# Walking a nanobody across the surface of an archaeal ArsR family regulator

The target is an ArsR family transcriptional regulator from Archaea.

Target sequence, numbered sequentially from its first residue: MPGEIRLKDVLSMGRLERIVMEYFIKNISVGEIIALIELREEVKRRASRGEKDLVPELDDVVIEREVSRVISRLITAGYLEYKGGVYNLSKPLIEELKKKLGRLDPGIPKNMESLA

Starting nanobody, also numbered sequentially rather than by an antibody scheme: EVQLQASGGGLVQAGGSLRLSCAASGRTSSDFGMAWFRQAPGKEREFVTAISGPRGRTSYTDSVKGRFTISRDNAKNTVYLEMNSLKPEDTAVYYCATTSISGYPIGRNEEEYDYWGQGTQVTVSS

Modelled complex:
């Protein structure tokens, strides 16, 4: 059973893990194909701004593999859930977001530092 | 992102004791699990023990149960390995390791660990 996970725990993760978590905190529920594409492009965007060591190589296949690995590990740790081709922010984090924001508005940017 | 510094190794006689330390710096959290692995000459690196971040649950390989104790000082971001009743077969370089995901379950597979210390040599003479 996952331990007690909280939004603040995202801030102490590795950089790629934080990028993935921020994506799902913003979007809540996203189909796996769309999520992989959007996260791949975000990694490339960050690399163009100087964060070039998020993945071993800036090749689409390598980026997708590393993002998929991170997503799988975040599911194992209880931060994300997978059901029916869709990745979801886990229920404990959704509940914490609702408490802090009053309601959820998927797709609206959320400031992780203020939420934690 | 995280740097690990292992220390405390040395030469001891069989039956003796040592305490290893692994100090973490950088982007760290008390919620990260920490593990010790060891590599004897001519052998593959093997799991020794681990402590989980949130609850402090521990796991030990069978050959060290009852002799080794892992513990954590969260205020110092340091994990300790207390080694008692040392045997010549405990001779190895001891490495500490941690993960990049807070709350990730502790495991015995070295591929699950993202950050590694440089290791500290333990030599047990007969």
């Amino acid at each position: 059973m996952p331990g007690e996970i909280r939004l603040k725990d995202v801030l102490s993760m590795g950089r790629l893990e934080r990028i993935v978590m921020e994506y799902f905190i913003k979007n809540i529920s996203v189909g796996e194909i769309i999520a992989l594409i959007e996260l791949r492009e975000e990694v490339k965007r960050r690399a163009s701004r100087g964060e070039k060591d998020l993945v071993p190589e800036l090749d689409d296949v390598v980026i997708e593999r590393e993002v998929s690995r991170v997503i799988s590990r975040l599911i194992t740790a209880g931060y994300l859930e997978y059901k029916g081709g869709v990745y979801n922010l886990s229920k404990p984090l959704i509940e914490e977001l609702k408490k802090k924001l009053g309601r959820l508005d998927p797709g609206i940017p959320k400031n992780m530092e203020s939420l934690a | 992102e995280v740097q690990l510094q292992a220390s405390g190794g040395g030469l001891v006689q069989a039956g003796g004791s040592l305490r290893l330390s692994c100090a973490a710096s950088g982007r760290t959290s008390s919620d990260f699990g920490m593990a010790w692995f060891r590599q004897a000459p001519g052998k593959e690196r093997e799991f020794v023990t681990a402590i989980s971040g949130p609850r402090g649950r521990t796991s030990y390989t069978d050959s060290v149960k009852g002799r080794f104790t892992i513990s954590r000082d969260n205020a110092k971001n340091t994990v300790y390995l207390e080694m008692n009743s040392l045997k010549p077969e405990d001779t190895a370089v001891y490495y500490c390791a941690t993960t990049s995901i807070s709350g990730y379950p502790i495991g015995r597979n070295e591929e699950e660990y993202d950050y590694w210390g440089q290791g500290t040599q333990v030599t047990v003479s007969s």

Nothing here was tested at the bench: the structures and every effect on binding come from a model's predictions.

1. The first design put valine in place of Ile101, in CDR3 of the nanobody. It came out far behind the starting design in the prediction, so the start remained the incumbent. Ile101 had packed against the target's Glu17, Arg73, Leu74 and Tyr79. The model settled on no reliable placement for Val101, so its contacts can't be compared. Valine is also greasy but smaller, and a likely reason is that it fills this site less well.

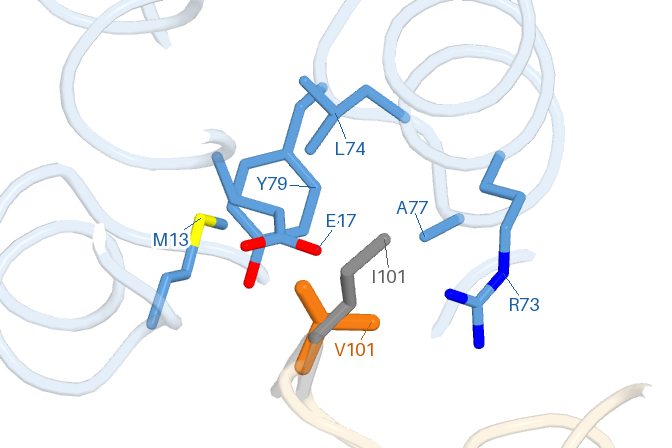
Valine in place of Ile101, laid onto the earlier design's pose, with the old side chain in gray, the new one in orange and target residues, including Glu17, Arg73, Leu74 and Tyr79, in blue. Here and below, any dashes link polar atoms that lie close in one sampled model; the discussion ignores those that don't recur across predictions.

2. Next came proline in place of Tyr104, also in CDR3. This was a far poorer predicted binder, and the starting design stayed the incumbent. Tyr104 had lain against the target's Arg73 and Thr76. Again the model gave no dependable position for the new residue. Proline has no aromatic ring and is much smaller, so lost contact surface probably contributed.

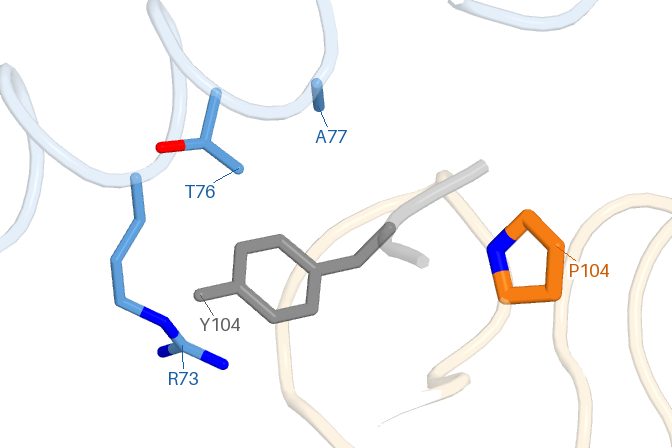
Proline in place of Tyr104, laid onto the earlier design's pose, near the target's Arg73, Thr76 and Ala77.

3. The third design carried asparagine in place of Ser100, in CDR3. The modelled interaction got stronger, and this design became the incumbent. Ser100 had paired backbone to backbone with the target's Gly14 and hydrogen-bonded to Glu17. Asn100 kept both, added a hydrogen bond to Arg73, and packed on Gly14 and Glu17. The larger, polar amide side chain probably helped by offering more contact here. Elsewhere, the binder's Arg27 lost its hydrogen bond to the backbone of Leu11, so the gain was not free of cost.

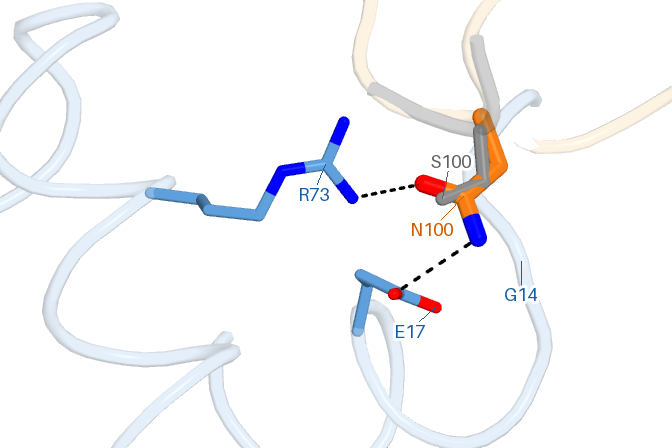
Asparagine in place of Ser100, near the target's Gly14, Glu17 and Arg73.

4. The substitution here was arginine in place of Pro54, in CDR2. It came out ahead of the incumbent in the prediction and replaced it. Pro54 had made no steady contact with the target. Arg54 formed a salt bridge with the target's Asp9, hydrogen-bonded to the backbone of Gly3 and Glu4, and packed on Gly3. A positive charge beside an acidic residue is a plausible source of the improvement. The binder's Arg27 also regained its hydrogen bond to the backbone of Leu11.

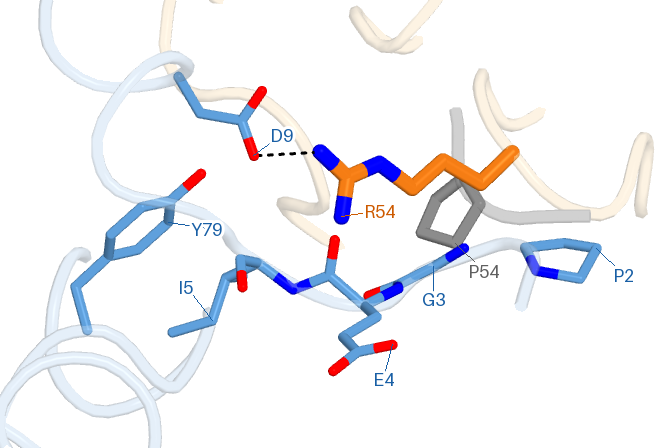
Arginine in place of Pro54, near the target's Gly3, Glu4 and Asp9.

5. Aspartate then took the place of Glu112, in CDR3. The prediction showed essentially no change, and the incumbent was kept. Before and after, residue 112 used its backbone to hydrogen-bond to the target's Arg73. Since the side chain made no listed contact of its own, shortening it while keeping its negative charge would be expected to matter little.

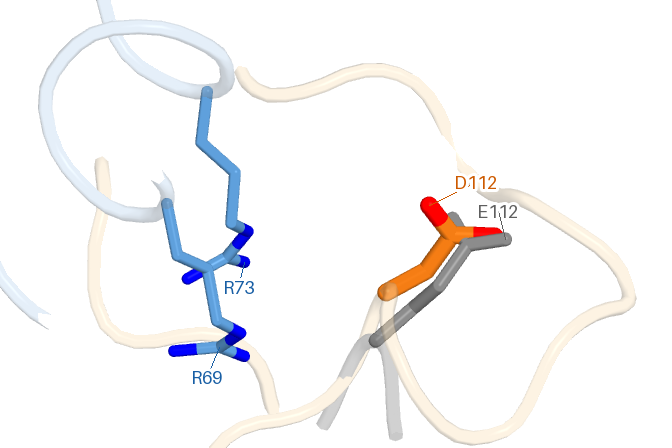
Aspartate in place of Glu112, near the target's Arg69 and Arg73.

6. In CDR1, histidine was placed in position 32 instead of Phe32. This design was a better predicted binder and became the incumbent. Phe32 had only packed on the target's Ser12. His32 still packed there, and its side chain also hydrogen-bonded to both the side chain and the backbone of Ser12. An aromatic ring that is also polar seems to suit a serine better than a purely greasy one. Nearby, the binder's Arg27 gained packing on Ser12 and Arg18, while Arg54 exchanged its hydrogen bond to the backbone of Glu4 for one to Tyr79.

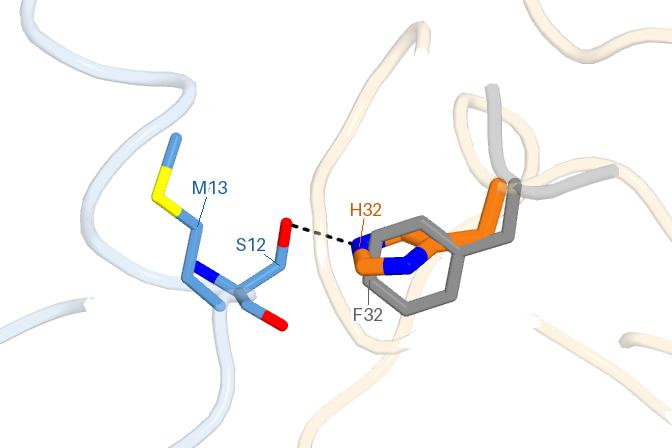
Histidine in place of Phe32, near the target's Ser12 and Met13.

7. Two substitutions were made together: histidine in place of Ser29, in CDR1, and aspartate in place of Asn100, in CDR3. The pair fell far behind in the prediction, leaving the incumbent unchanged. Ser29 had only grazed the target's Ser12, and His29 made no steady contact. Asp100 kept the backbone pairing with Gly14 and the packing on Gly14 and Glu17, but the hydrogen bond to Glu17 gave way to two negative charges close together. That repulsion is a reasonable suspect, though the two changes were never separated.

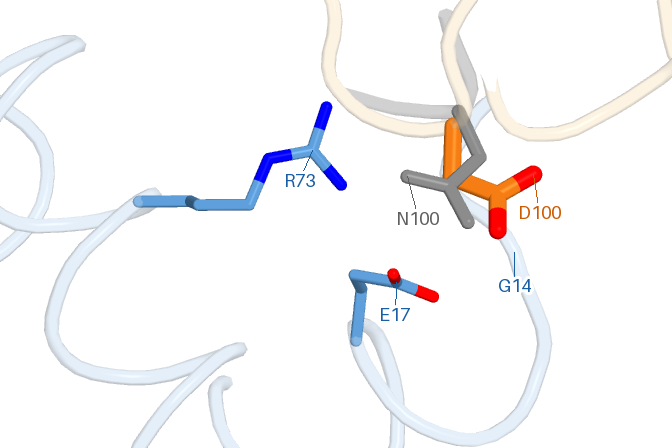
Aspartate in place of Asn100, near the target's Gly14, Glu17 and Arg73.

8. This design had tyrosine in place of Arg27, in CDR1. The modelled interaction became far weaker, and the incumbent held. Arg27 had hydrogen-bonded to the backbone of the target's Leu11 and packed on Ser12 and Arg18, despite sitting near Arg18's like charge. Tyr27 made no steady contact at all. The binder's Ser102 also lost a hydrogen bond to Ser12. Tyrosine lacks arginine's long, charged side chain, and apparently could not replace what it did.

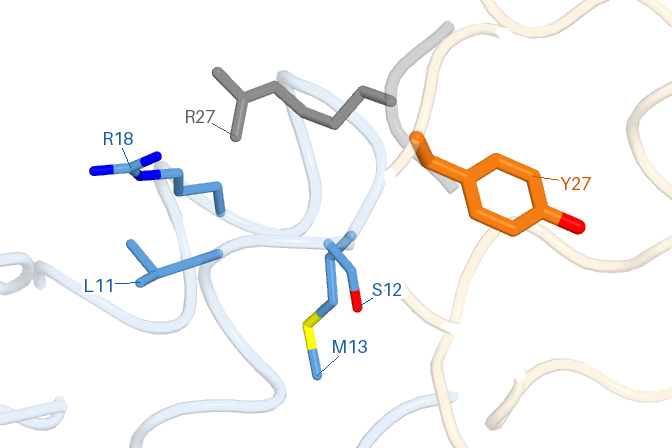
Tyrosine in place of Arg27, near the target's Leu11, Ser12, Met13 and Arg18.

9. Another pair followed: lysine in place of Arg54, in CDR2, and isoleucine in place of Pro105, in CDR3. Together they made a far poorer predicted binder, so the incumbent stayed. Arg54 had bridged to the target's Asp9, hydrogen-bonded to Tyr79 and packed on Ile5; Pro105 had packed on Thr76. Neither new residue was placed reliably. Lysine retains the positive charge, so charge alone does not explain the drop, and the contacts cannot say which substitution was responsible.

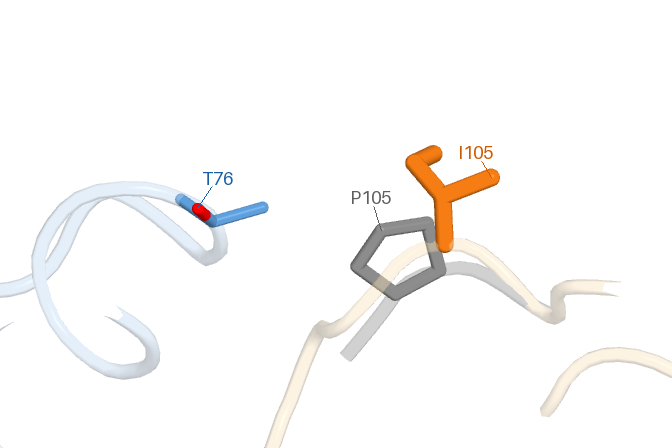
Isoleucine in place of Pro105, laid onto the earlier design's pose, near the target's Thr76.

10. Two CDR3 substitutions came next: leucine in place of Thr99 and proline in place of Ser102. The combination came out ahead in the prediction and became the incumbent. Residue 99 merely brushed the target's Arg73 both before and after. Ser102 had hydrogen-bonded to Ser12 and to the backbone of Asp9; Pro102 gave those up, kept its packing on Asp9 and its backbone hydrogen bond to Tyr79, and added packing on Met13. Greasy contact with Met13 may have helped. Elsewhere, Glu1 of the binder gained a salt bridge with Arg15 and Tyr104 gained packing on Ala77, while Asp114 lost its salt bridge with Arg69. The credit cannot be divided between the two substitutions.

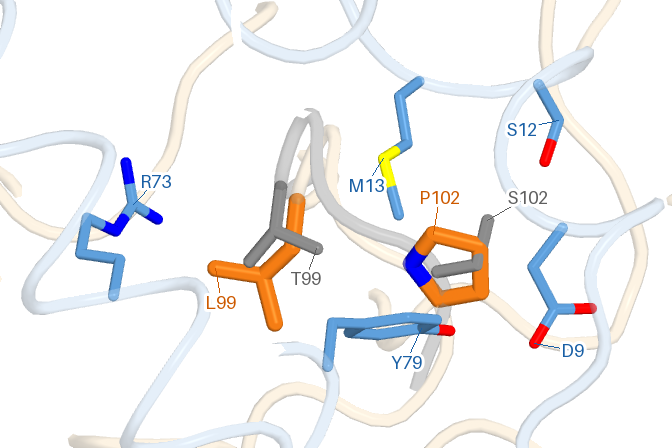
Leucine in place of Thr99 and proline in place of Ser102, near the target's Asp9, Ser12, Met13, Arg73 and Tyr79.

11. Position 32 in CDR1 was revisited, with asparagine in place of His32. The result was a poorer predicted binder, and the incumbent remained. His32's packing and hydrogen bonds at the target's Ser12 all disappeared, and Asn32 made no steady contact. Asparagine is polar but has no ring, so polarity alone appears not to be enough here.

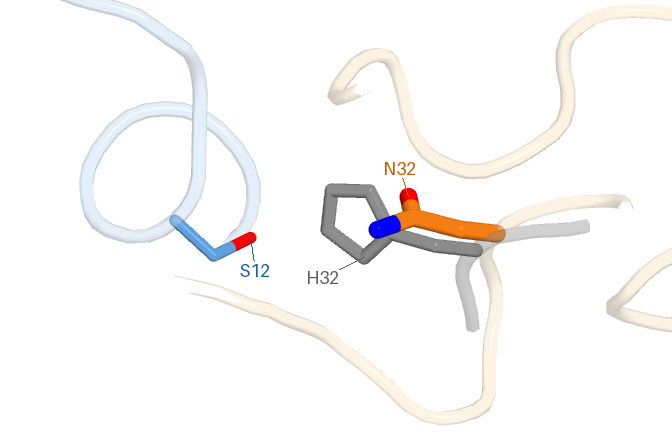
Asparagine in place of His32, near the target's Ser12.

12. In CDR2, leucine was put in place of Arg55. The prediction hardly moved, and the incumbent was retained. Arg55 had just touched the target's Met1, and Leu55 just touched Pro2 and Gly3. With so little contact either way, the swap from charged to greasy had little to act on.

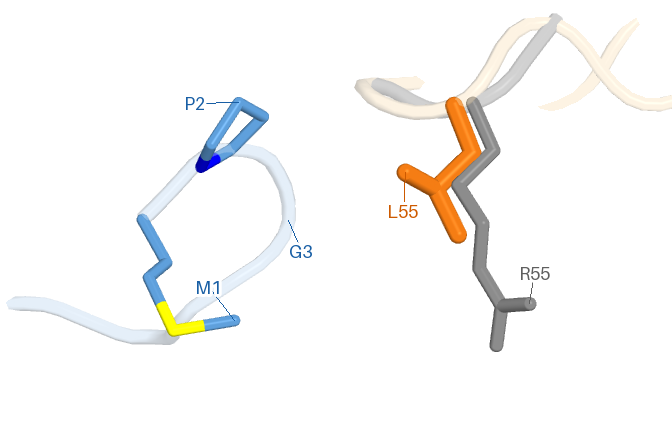
Leucine in place of Arg55, near the target's Met1, Pro2 and Gly3.

13. Tyrosine was then tried in place of His32, in CDR1. It came out behind the incumbent, which was kept. Tyr32 preserved the hydrogen bonds to the side chain and backbone of the target's Ser12 but not the packing on it. The binder's Arg27 also lost packing on Arg18, and Arg54 its hydrogen bond to Tyr79. Tyrosine is aromatic and polar too, but bulkier than histidine, which may be why it fitted less well.

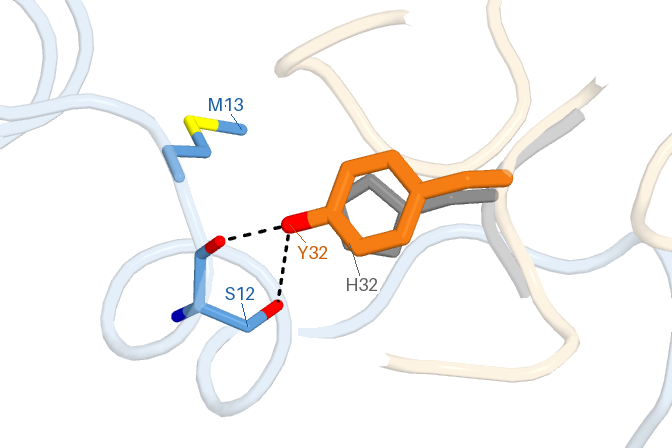
Tyrosine in place of His32, near the target's Ser12 and Met13.

14. This design combined proline in place of Arg54, in CDR2, with threonine in place of Leu99, in CDR3, restoring the starting residue at both positions. The modelled interaction got weaker, and the incumbent stood. Arg54's salt bridge with the target's Asp9, hydrogen bond to Tyr79 and packing on Glu4 were gone; Pro54 only skimmed Gly3. Residue 99 still barely met Arg73. Losing the charged side chain at 54 is the likelier cause, but the pair was not split.

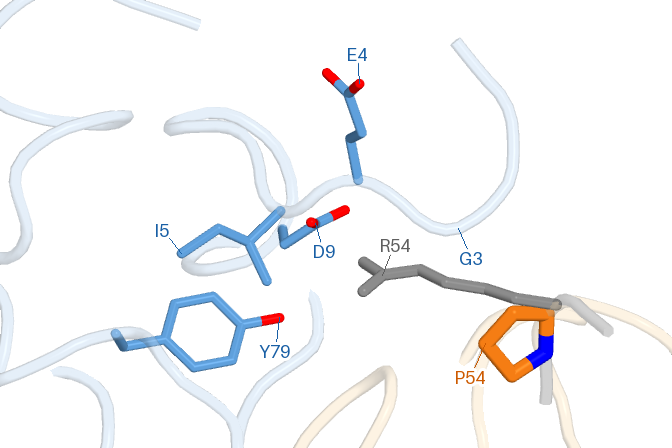
Proline in place of Arg54, near the target's Gly3, Glu4, Ile5, Asp9 and Tyr79.

15. The last substitution was alanine in place of His32, in CDR1. It was a far poorer predicted binder and did not displace the incumbent. Alanine made no steady contact, so the packing and hydrogen bonds at the target's Ser12 were lost. Its small side chain has neither a ring nor a polar group to supply them.

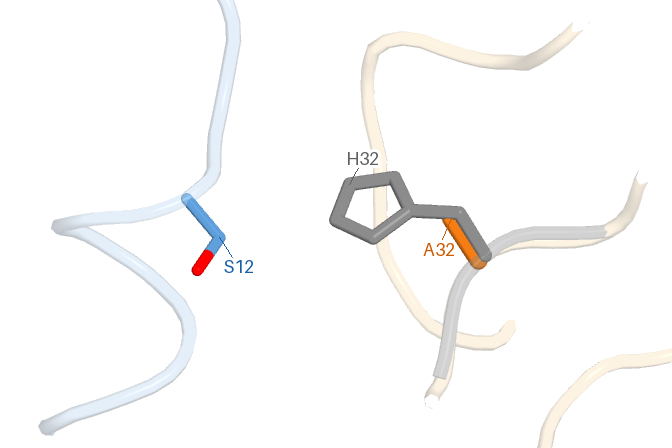
Alanine in place of His32, near the target's Ser12.

The best design overall was therefore the one from paragraph 10, predicted to bind far better than the start. It carries Arg54, His32, Leu99, Asn100 and Pro102.

Final nanobody sequence: EVQLQASGGGLVQAGGSLRLSCAASGRTSSDHGMAWFRQAPGKEREFVTAISGRRGRTSYTDSVKGRFTISRDNAKNTVYLEMNSLKPEDTAVYYCATLNIPGYPIGRNEEEYDYWGQGTQVTVSS

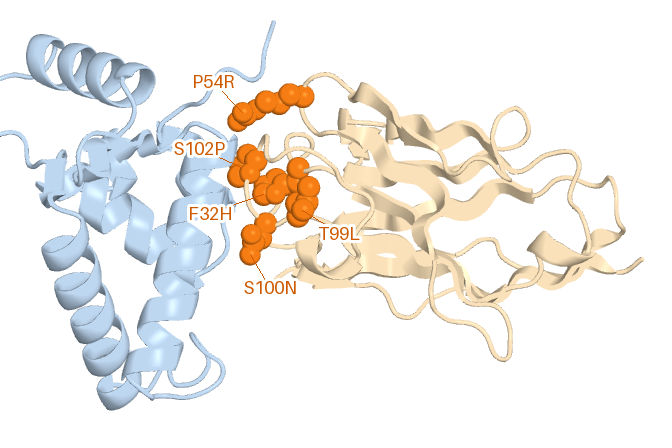
The whole final complex, with the target in pale blue, the binder in pale orange and the side chains that differ from the start as orange spheres.

What the predictions favor on this target is a mix of snug greasy contacts and well-placed polar ones. In CDR3, position 101 wants isoleucine's full bulk against Glu17, Arg73, Leu74 and Tyr79, and position 104 wants tyrosine rather than proline beside Arg73 and Thr76. Position 100 favors a neutral, polar side chain, with asparagine ahead of serine; a negative charge near Glu17 looks risky, though it was tried only alongside another change. Proline at 102 came with an improvement it shares with Leu99.

In CDR1, position 32 favors histidine, which both packs on and hydrogen-bonds to Ser12; phenylalanine, asparagine, tyrosine and alanine all fared worse. Arg27 is worth keeping, at least over tyrosine. In CDR2, arginine at 54 suits the acidic Asp9. Proline there leaves that residue unanswered, and lysine remains unresolved because it was tested only as part of a pair. Positions 55 and 112 tolerated the single changes tried, so they seem less demanding. Glu1 and Asp114 form modelled salt bridges with Arg15 and Arg73, but neither was varied, so their importance is still an open question.